# A nanobody against a phosphopantetheine-binding protein

Let's begin with a serine. Our target is a phosphopantetheine-binding protein from Actinomycetes, possibly just one domain of it, and in this family the serine of the Gly-His-Ser-Leu motif normally carries the cofactor. Our binder, a nanobody, is modelled against that serine and the helices around it. Every structure and binding effect here, however believable, comes from computation and has not been measured.

Here is the target: MDGLPLTSSGKLDRNALPAPEQSTTATGRGPRDHTEEVLCRLFAELLGVDEVGIDVDFFEHGGHSLLATRLIGRIRKELKVDVKVTMVFRSPTVAQLAAQIEKLSTSSRPQLRPMNV

And here is the starting nanobody: QVQLQESGGGLVQAGGSLRLSCAASEHIPNLIAVGWFRQAPGKEREFVAAINWFRDATYYADSVKGRFTISRDNAKRTQYLQMSSLKPEDTAVYYCAAVTVDSQAGEDDYADYWGQGTQVTVSS

Folding the sequences together gives this model.
């Protein structure tokens, strides 16, 4: 009688599609914290794909050096950190980049050691 | 202030070749990547090619792979786009772009410096 409504774009609801099968392969680790969640979303948006795992290399999946400047602008806005574009060049996966961003937020603190005062 | 200036554009027959050059008006400190974008009338600006000396890599849009080659002459501080097997669909204004280590391009921009553009017209 009546069909199920879809999105206003006339396509199947993306949430109703099968999960991207990339997440079940050797590269399919999901985000482990808020920083990685934000970065996965930004990678997916800029690369034009539905989802990325944390080990996906930005430059091997459609990224390029000039798209990385847009990525940096989004990171500064959403994560409130002042990162340089070379950080993306040097650390091109979500996991690597998130680790570098964490270092910036802790660069003014003592390193963890077995002994404290 | 710093301006990139393209040259080498013009009218060319389909199947022909053209070489674009891009030079800066003055030295750009900490330059690490350069590239080309193009924009046809009524369309969004689209990526064409980039070269990144920090990653030792080049990048091309799928629509130009195998036909275009980006290169850079560090001694002359000039980048080039060699275009071959040109098609009417390559007709656009071509802009060169440059990125520095401390890029402050906003979330909607690709580069710190842009050229004014050079017209490439490919006739049938």
């Amino acid at each position: 009688m009546d069909g199920l409504p879809l999105t206003s774009s006339g396509k199947l609801d993306r949430n109703a599609l099968p999960a991207p099968e990339q997440s079940t392969t050797a590269t399919g680790r999901g985000p482990r914290d808020h920083t990685e969640e934000v970065l996965c979303r930004l990678f997916a948006e800029l690369l034009g794909v539905d989802e990325v795992g944390i080990d996906v290399d930005f430059f091997e999946h459609g990224g390029h050096s000039l798209l990385a400047t847009r990525l940096i602008g989004r990171i500064r806005k959403e994560l409130k950190v002042d990162v340089k574009v070379t950080m993306v060049f040097r650390s091109p996966t979500v996991a690597q980049l998130a680790a570098q961003i964490e270092k910036l937020s802790t660069s003014s603190r003592p390193q963890l050691r077995p002994m404290n005062v | 202030q710093v301006q990139l200036q393209e040259s080498g554009g013009g009218l060319v027959q389909a199947g022909g070749s053209l070489r674009l050059s891009c030079a800066a008006s003055e030295h750009i400190p900490n330059l690490i990547a350069v590239g080309w974008f193009r924009q046809a009338p009524g369309k969004e600006r689209e990526f064409v090619a980039a070269i990144n000396w920090f990653r030792d890599a080049t990048y091309y849009a799928d629509s130009v792979k195998g036909r275009f080659t980006i290169s850079r002459d560090n001694a002359k501080r000039t980048q080039y786009l060699q275009m071959s097997s040109l098609k009417p669909e390559d007709t656009a204004v071509y802009y060169c772009a440059a990125v520095t280590v401390d890029s402050q391009a906003g979330e909607d921009d690709y580069a710190d410096y842009w050229g004014q553009g050079t017209q490439v017209t490919v006739s049938s």

Numbering runs sequentially along each chain, without an antibody scheme. Changes are always in the binder, and each variant is built on the current lead, the best design so far.

## The target's Ser65 and the surrounding surface

We start with Asn52Asp in CDR2. The asparagine hydrogen-bonds to our serine, the target's Ser65, and rests against Phe89. Relative to the starting design, the change strengthens the predicted association, so it becomes the current lead. The aspartate keeps the hydrogen bond but leaves Phe89, and CDR3 loses a salt bridge to target Arg74 and a backbone bond to Thr69. The contacts don't explain the gain, though a carboxylate may be a better acceptor for the serine hydroxyl.

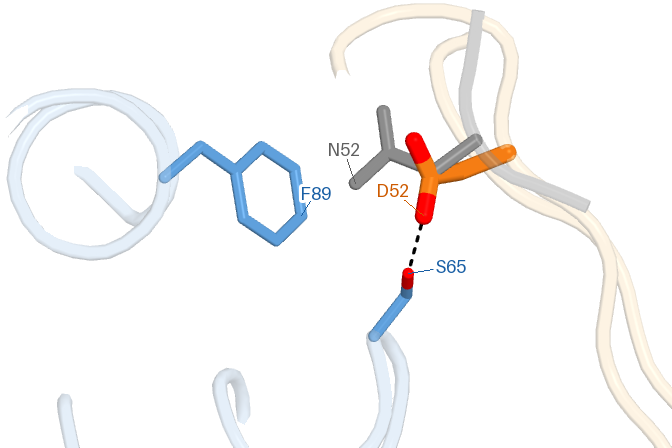
Asn52Asp beside target Ser65 and Phe89, with the old side chain gray, the new one orange and the target's residues blue. Dashes in these pictures mark polar contacts in a single prediction; a bond that most other predictions lack is treated as absent in the text.

Now take Glu107Leu with Tyr110Arg, in CDR3. The glutamate lies along target Arg74 and pairs with Lys77, while the tyrosine covers Leu66, Leu67 and Arg70. After these changes, the binder is predicted to hold on far more loosely than the current lead. No reliable pose emerges. Putting arginine beside the target's arginine may be costly, but we cannot separate the changes.

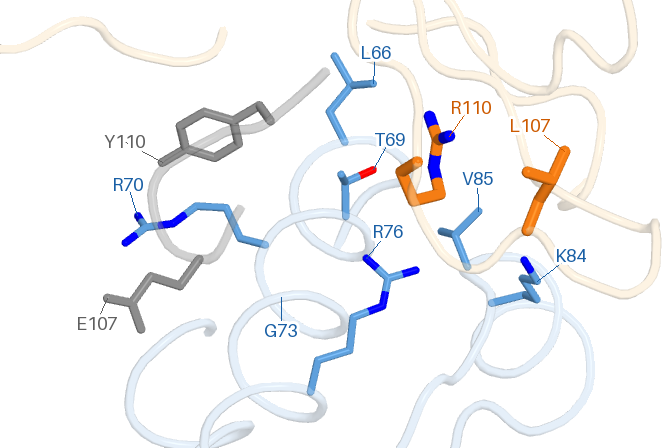
Tyr110Arg and Glu107Leu, overlaid on the earlier pose, near target Leu66, Thr69, Arg70 and Arg76.

Consider Ala50Tyr in CDR2 with Ala105Asn in CDR3. The first alanine sits against target Leu66, and the second grazes Thr69, Gly73 and Arg76. Next to the current lead, this variant is expected to bind far worse. Its placement is uncertain. Perhaps one or both sites lack room for a larger side chain.

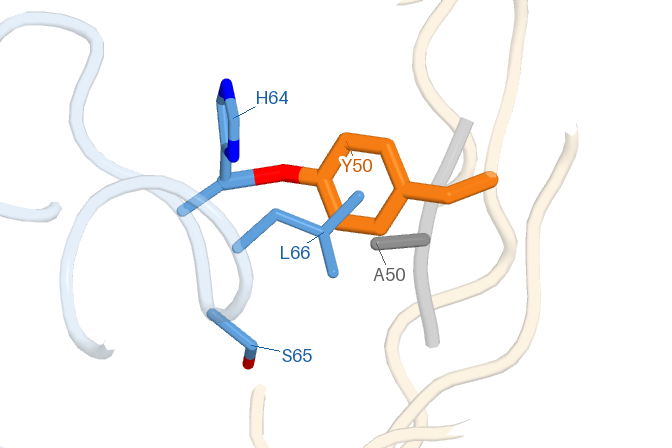
Ala50Tyr with target His64, Ser65 and Leu66.

Arg55Trp and Tyr59His are both in CDR2. The arginine lies against target Phe59 and Phe89, hydrogen-bonding to the latter's backbone, and the tyrosine meets target Phe59 and His64. The pair greatly weakens the predicted association relative to the current lead. We get no trustworthy pose. Tryptophan may lack arginine's flexible reach, although the histidine could also be responsible.

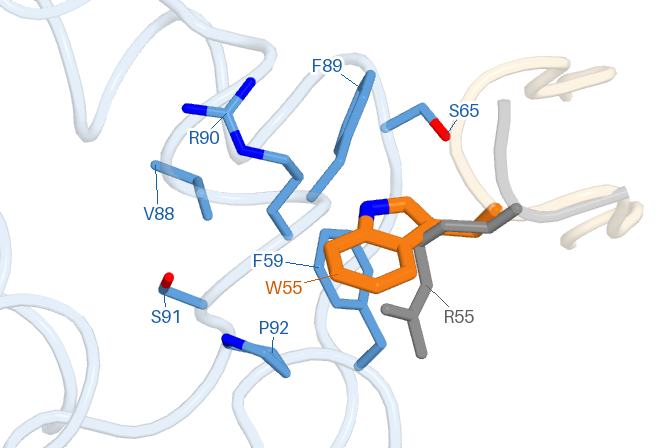
Arg55Trp, overlaid on the earlier pose, among target Phe59, Ser65, Phe89 and Arg90.

## CDR3 along the target's basic helix

Gln104Glu alters a CDR3 residue that only brushes target Arg76. After this change, the modelled binder holds on more loosely than the current lead. The glutamate remains just as peripheral and forms no salt bridge. The contacts offer no reason for the loss, but a nearby opposite charge evidently guarantees nothing.

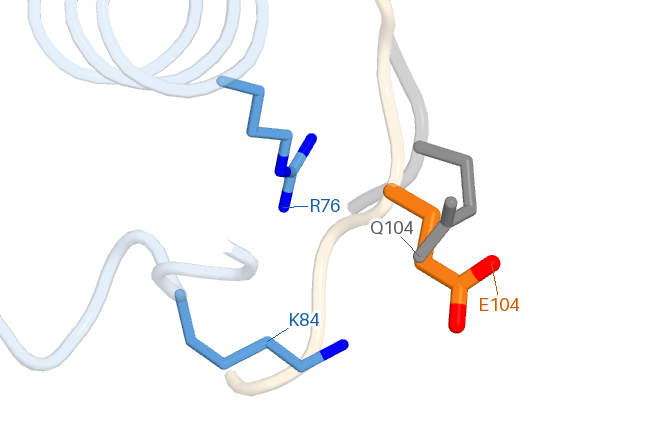
Gln104Glu near target Arg76 and Lys84.

The same Gln104Glu now comes with Glu107Pro, which replaces the glutamate lying along target Arg74 and paired with Lys77. Next to the current lead, this variant is predicted to bind better, and both changes carry forward. Proline still lies against those residues, while the backbone hydrogen bond at this position moves from target Arg70 to Arg74. Binder Asp108 switches its salt bridge the same way and gains a backbone bond to Arg70. Since Gln104Glu alone is unfavorable, the proline probably deserves the credit, perhaps for shaping the loop.

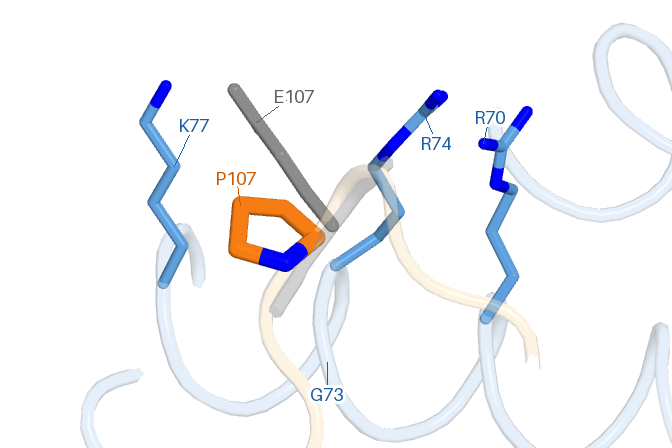
Glu107Pro beside target Arg70, Arg74 and Lys77, with the old binder overlaid on the new pose.

Thr100Gly and Pro107Glu follow, both in CDR3. The threonine skims target Val85, and the proline rests on Arg74 and Lys77. Relative to the current lead, they sharply weaken the computed association. The pose shifts, with the glycine still marginal and the glutamate pairing with Arg74. Either change could make the loop too flexible.

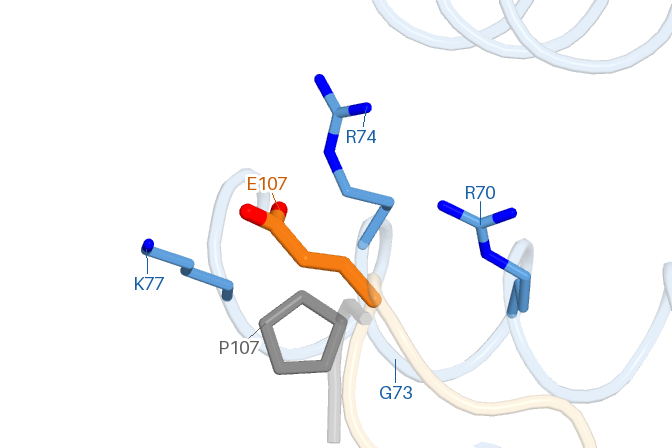
Pro107Glu with target Arg70, Gly73, Arg74 and Lys77.

## Around the target's Val85 and Phe89

Val99Phe enlarges a CDR3 residue that nestles against target Leu66 and Thr69. After this change, the predicted hold is far looser than the current lead's. The ring keeps Leu66, leaves Thr69 and reaches Ser65, Val85 and Phe89. It touches more of the target, yet it probably crowds a space better suited to valine.

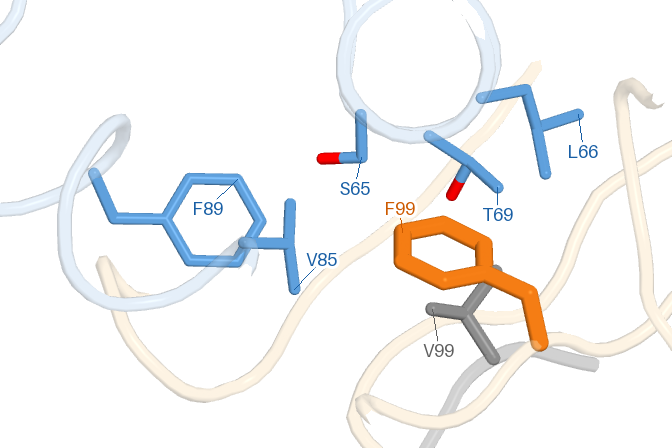
Val99Phe among target Ser65, Leu66, Thr69, Val85 and Phe89.

Now pair Phe54Gln in CDR2 with Pro107Glu. The phenylalanine covers target Thr86, Phe89 and Arg90, and the proline lies on Arg74 and Lys77. Next to the current lead, this variant binds far worse in the prediction. The pose moves, glutamine retains only Phe89, glutamate retains only Lys77, and other CDR2 packing falls away. A polar residue may suit the Phe89 patch poorly, but the missing proline confounds that reading.

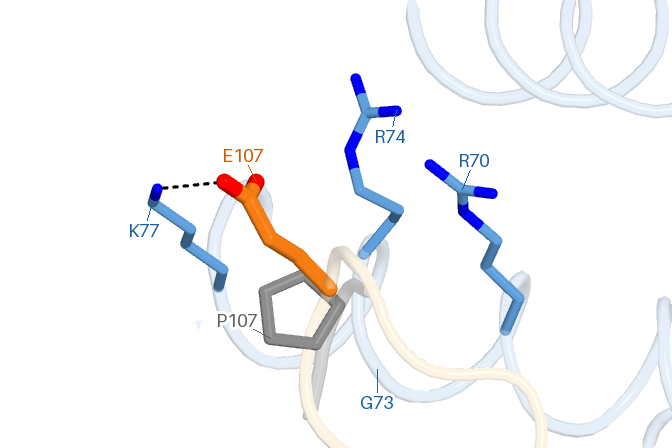
Pro107Glu near target Arg70, Gly73, Arg74 and Lys77.

In CDR1 we have Ile32Val and Ala33Leu. The isoleucine leans on target Phe89, and the alanine hardly reaches Ser65. Together the changes greatly weaken the modelled association relative to the current lead. No dependable pose results, so we can only suspect lost packing at 32 or crowding at 33.

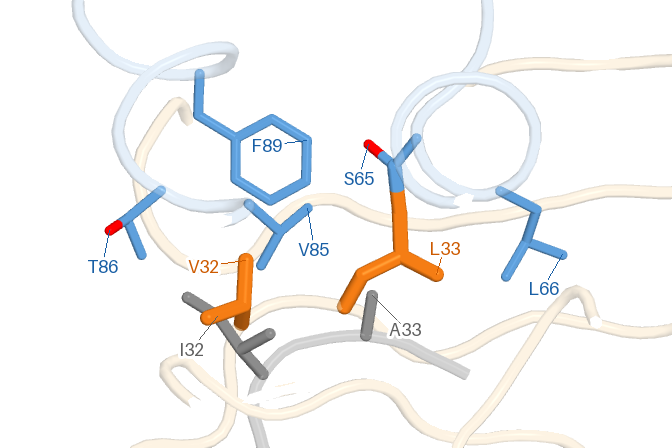
Ile32Val and Ala33Leu near target Ser65, Val85, Thr86 and Phe89.

Thr100Gln and Asp102Phe return us to CDR3, where the threonine grazes target Val85 and the aspartate forms a salt bridge with Lys84. After these changes, the binder is expected to hold on more loosely than the current lead. It adopts a different pose, in which neither new residue keeps a stable contact. The lost charge pair is a plausible cause, though this variant doesn't isolate it.

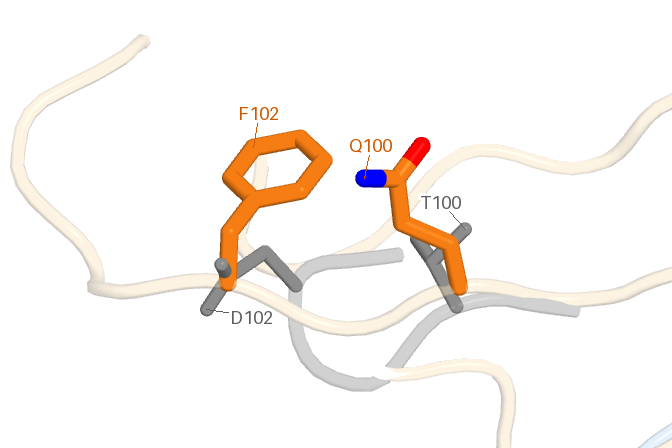
Asp102Phe and Thr100Gln, with the old binder overlaid on the new pose.

Phe54Ile and Tyr59Asp replace aromatic residues in CDR2. The phenylalanine lies on target Thr86, Phe89 and Arg90, and the tyrosine on target Phe59 and His64. Next to the current lead, this variant is computed to bind better, and it takes over with both changes. Isoleucine preserves the phenylalanine's contacts. Aspartate gives up target Phe59, keeps His64 and hydrogen-bonds to the Ser65 backbone.

The neighbors adjust too. Binder Arg55 gains a hydrogen bond to target Ser65, binder Ile32 moves from target Phe89 to Val85, and binder Val99 loses its packing. A richer polar network around the serine may explain the gain, but neither change is tested alone.

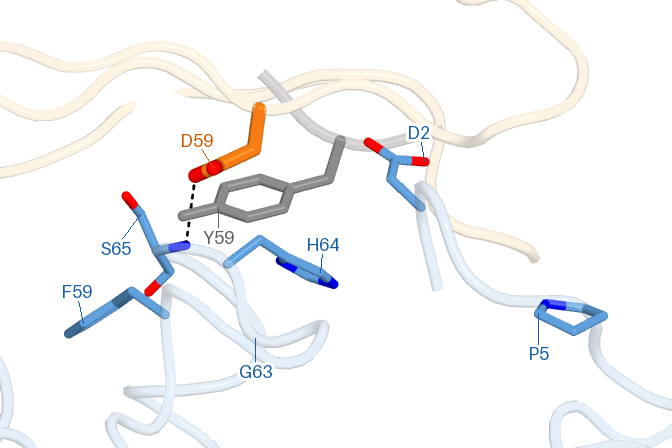
Tyr59Asp beside target Phe59, Gly63, His64 and Ser65.

## CDR3 and the flanks of the site

Val101Leu lengthens a CDR3 residue that sits just within reach of target Lys84 and Thr86. Relative to the current lead, it leaves the predicted association about the same, and we keep valine. Leucine packs against Thr86, while binder Asp108 trades its salt bridge with target Arg74 for one with Arg70. The extra packing may be too slight to matter, or offset by that rearrangement.

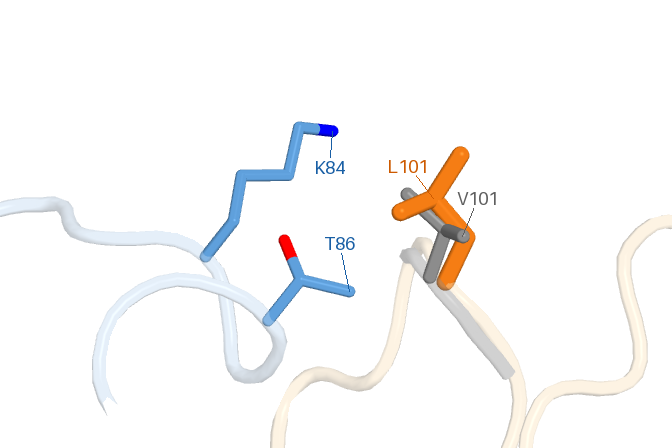
Val101Leu beside target Lys84 and Thr86.

Asp59Tyr and Pro107Glu restore starting residues in CDR2 and CDR3. The aspartate bonds to the target's Ser65 backbone, and the proline lies on Arg74 and Lys77. After these changes, the modelled hold is much looser than the current lead's. Tyrosine packs on target Phe59, Gly63 and His64, and glutamate pairs with Lys77. However, binder residues 55 and 59 lose their bonds to target Ser65, and binder Asp108 leaves target Arg74. Either region could account for the drop.

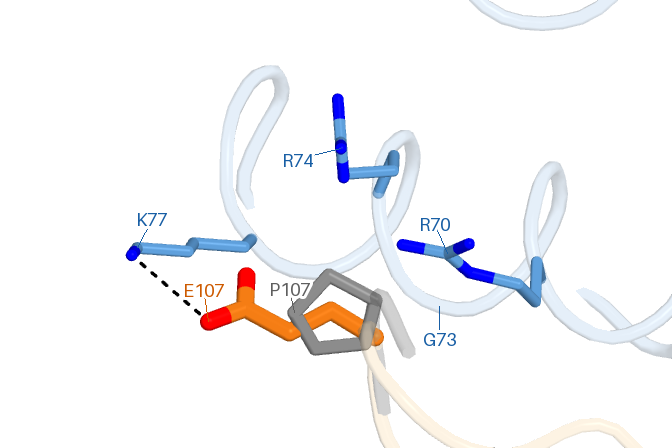
Pro107Glu alongside target Arg70, Gly73, Arg74 and Lys77.

What about Pro107Glu alone? Here the proline packs on target Arg74 and Lys77, with a backbone hydrogen bond to Arg74. Next to the current lead, this variant is predicted to bind far worse. Glutamate makes its salt bridge to Lys77, but binder Ala105 loses its backbone bond to target Arg76, and binder Asp108 loses its links to target Arg70 and Arg74. This isolates the proline's contribution, and suggests that the loop shape it supports outweighs a charge pair at that position.

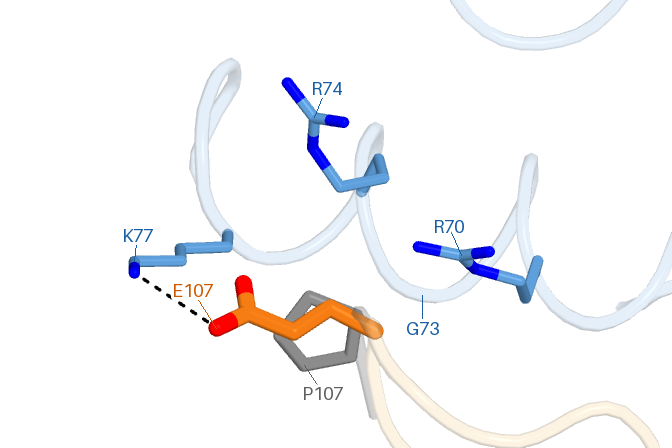
The single change Pro107Glu with target Arg70, Gly73, Arg74 and Lys77.

Ala105Glu changes a CDR3 residue whose backbone hydrogen-bonds to target Arg76. Relative to the current lead, it greatly weakens the computed association. The glutamate finds no lasting partner, and binder Pro107 and Asp108 lose their bonds to the basic helix. The larger side chain probably disturbs the loop's fit.

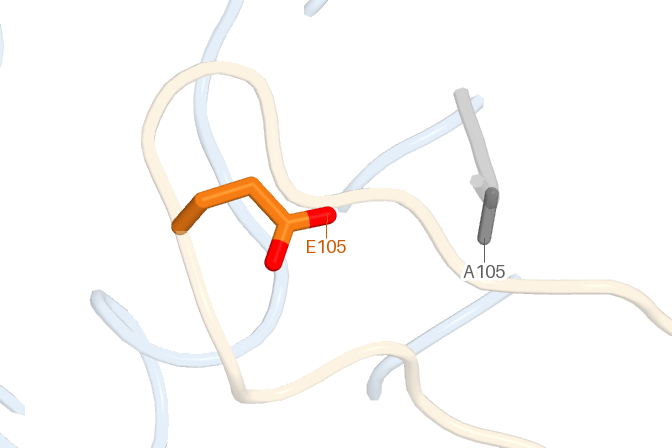
Ala105Glu, with the old binder overlaid on the new pose.

Asp102Ser replaces the CDR3 aspartate that pairs with target Lys84. After this change, the binder is predicted to hold on far more loosely than the current lead. It cannot be placed with confidence. Serine is short and uncharged, so this result, like the one involving phenylalanine here, suggests that the salt bridge is an anchor.

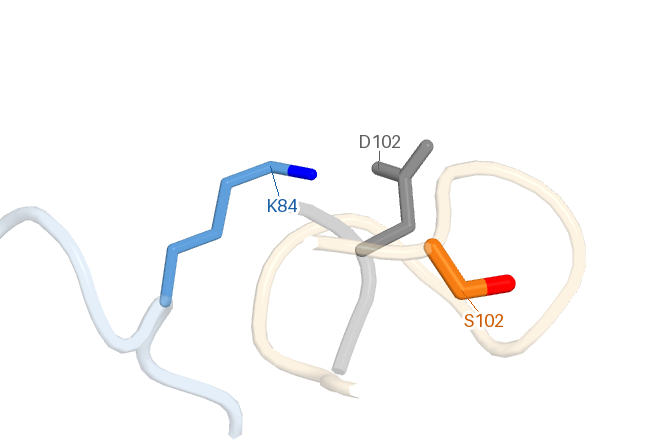
Asp102Ser, overlaid on the earlier pose, beside target Lys84.

Take Ile54Glu in CDR2 with Ser103Trp in CDR3. The isoleucine covers target Thr86, Phe89 and Arg90, and the serine's backbone bonds to Arg76. Next to the current lead, this variant is expected to bind far worse. No convincing pose appears. A charge against Phe89 or a bulky ring in the loop could each be the cause.

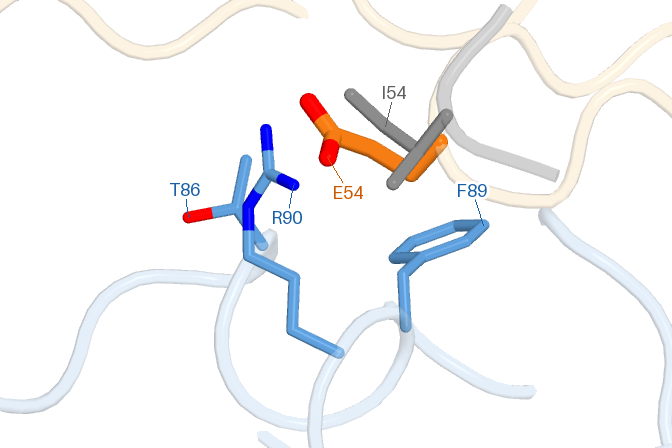
Ile54Glu, overlaid on the earlier pose, near target Thr86, Phe89 and Arg90.

## What this target asks of a binder

The best design overall carries Asn52Asp, Phe54Ile, Tyr59Asp, Gln104Glu and Glu107Pro. It is predicted to bind far better than the starting nanobody, with a confidently modelled interface.

Its sequence is: QVQLQESGGGLVQAGGSLRLSCAASEHIPNLIAVGWFRQAPGKEREFVAAIDWIRDATDYADSVKGRFTISRDNAKRTQYLQMSSLKPEDTAVYYCAAVTVDSEAGPDDYADYWGQGTQVTVSS

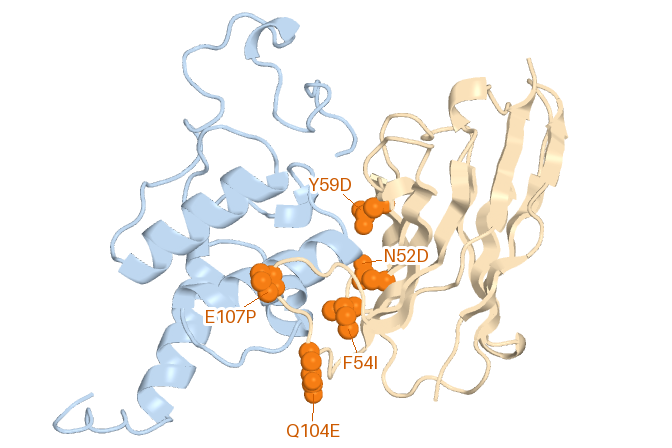
The final complex, with the target pale blue, the binder pale orange and the side chains that differ from the start as orange spheres.

Around the target's Ser65, the predictions favor hydrogen-bonding partners: aspartates at binder positions 52 and 59, with arginine at 55. Beside them, they favor hydrophobic cover. Binder Ile54 lies over target Thr86, Phe89 and Arg90, and binder Ile32 meets target Val85 and Thr86. Binder Phe37, Ala50 and Tyr110 gather around target Leu66, while binder Phe47 rests on target His64.

Along the target's basic helix, the predictions favor a CDR3 that makes backbone hydrogen bonds to Arg70, Arg74 and Arg76, with proline at binder position 107. The favored charge pairs are specific: binder Asp102 with target Lys84, and binder Asp108 with target Arg74.

The predictions argue against an aromatic ring at binder position 99 and against losing the acid at 102. Less firmly, because those changes come in pairs, they disfavor polar residues at 54. They also warn against adding acids simply because the target surface is basic. Glutamate at 104, 105 or 107 lowers predicted binding whenever it is introduced alone.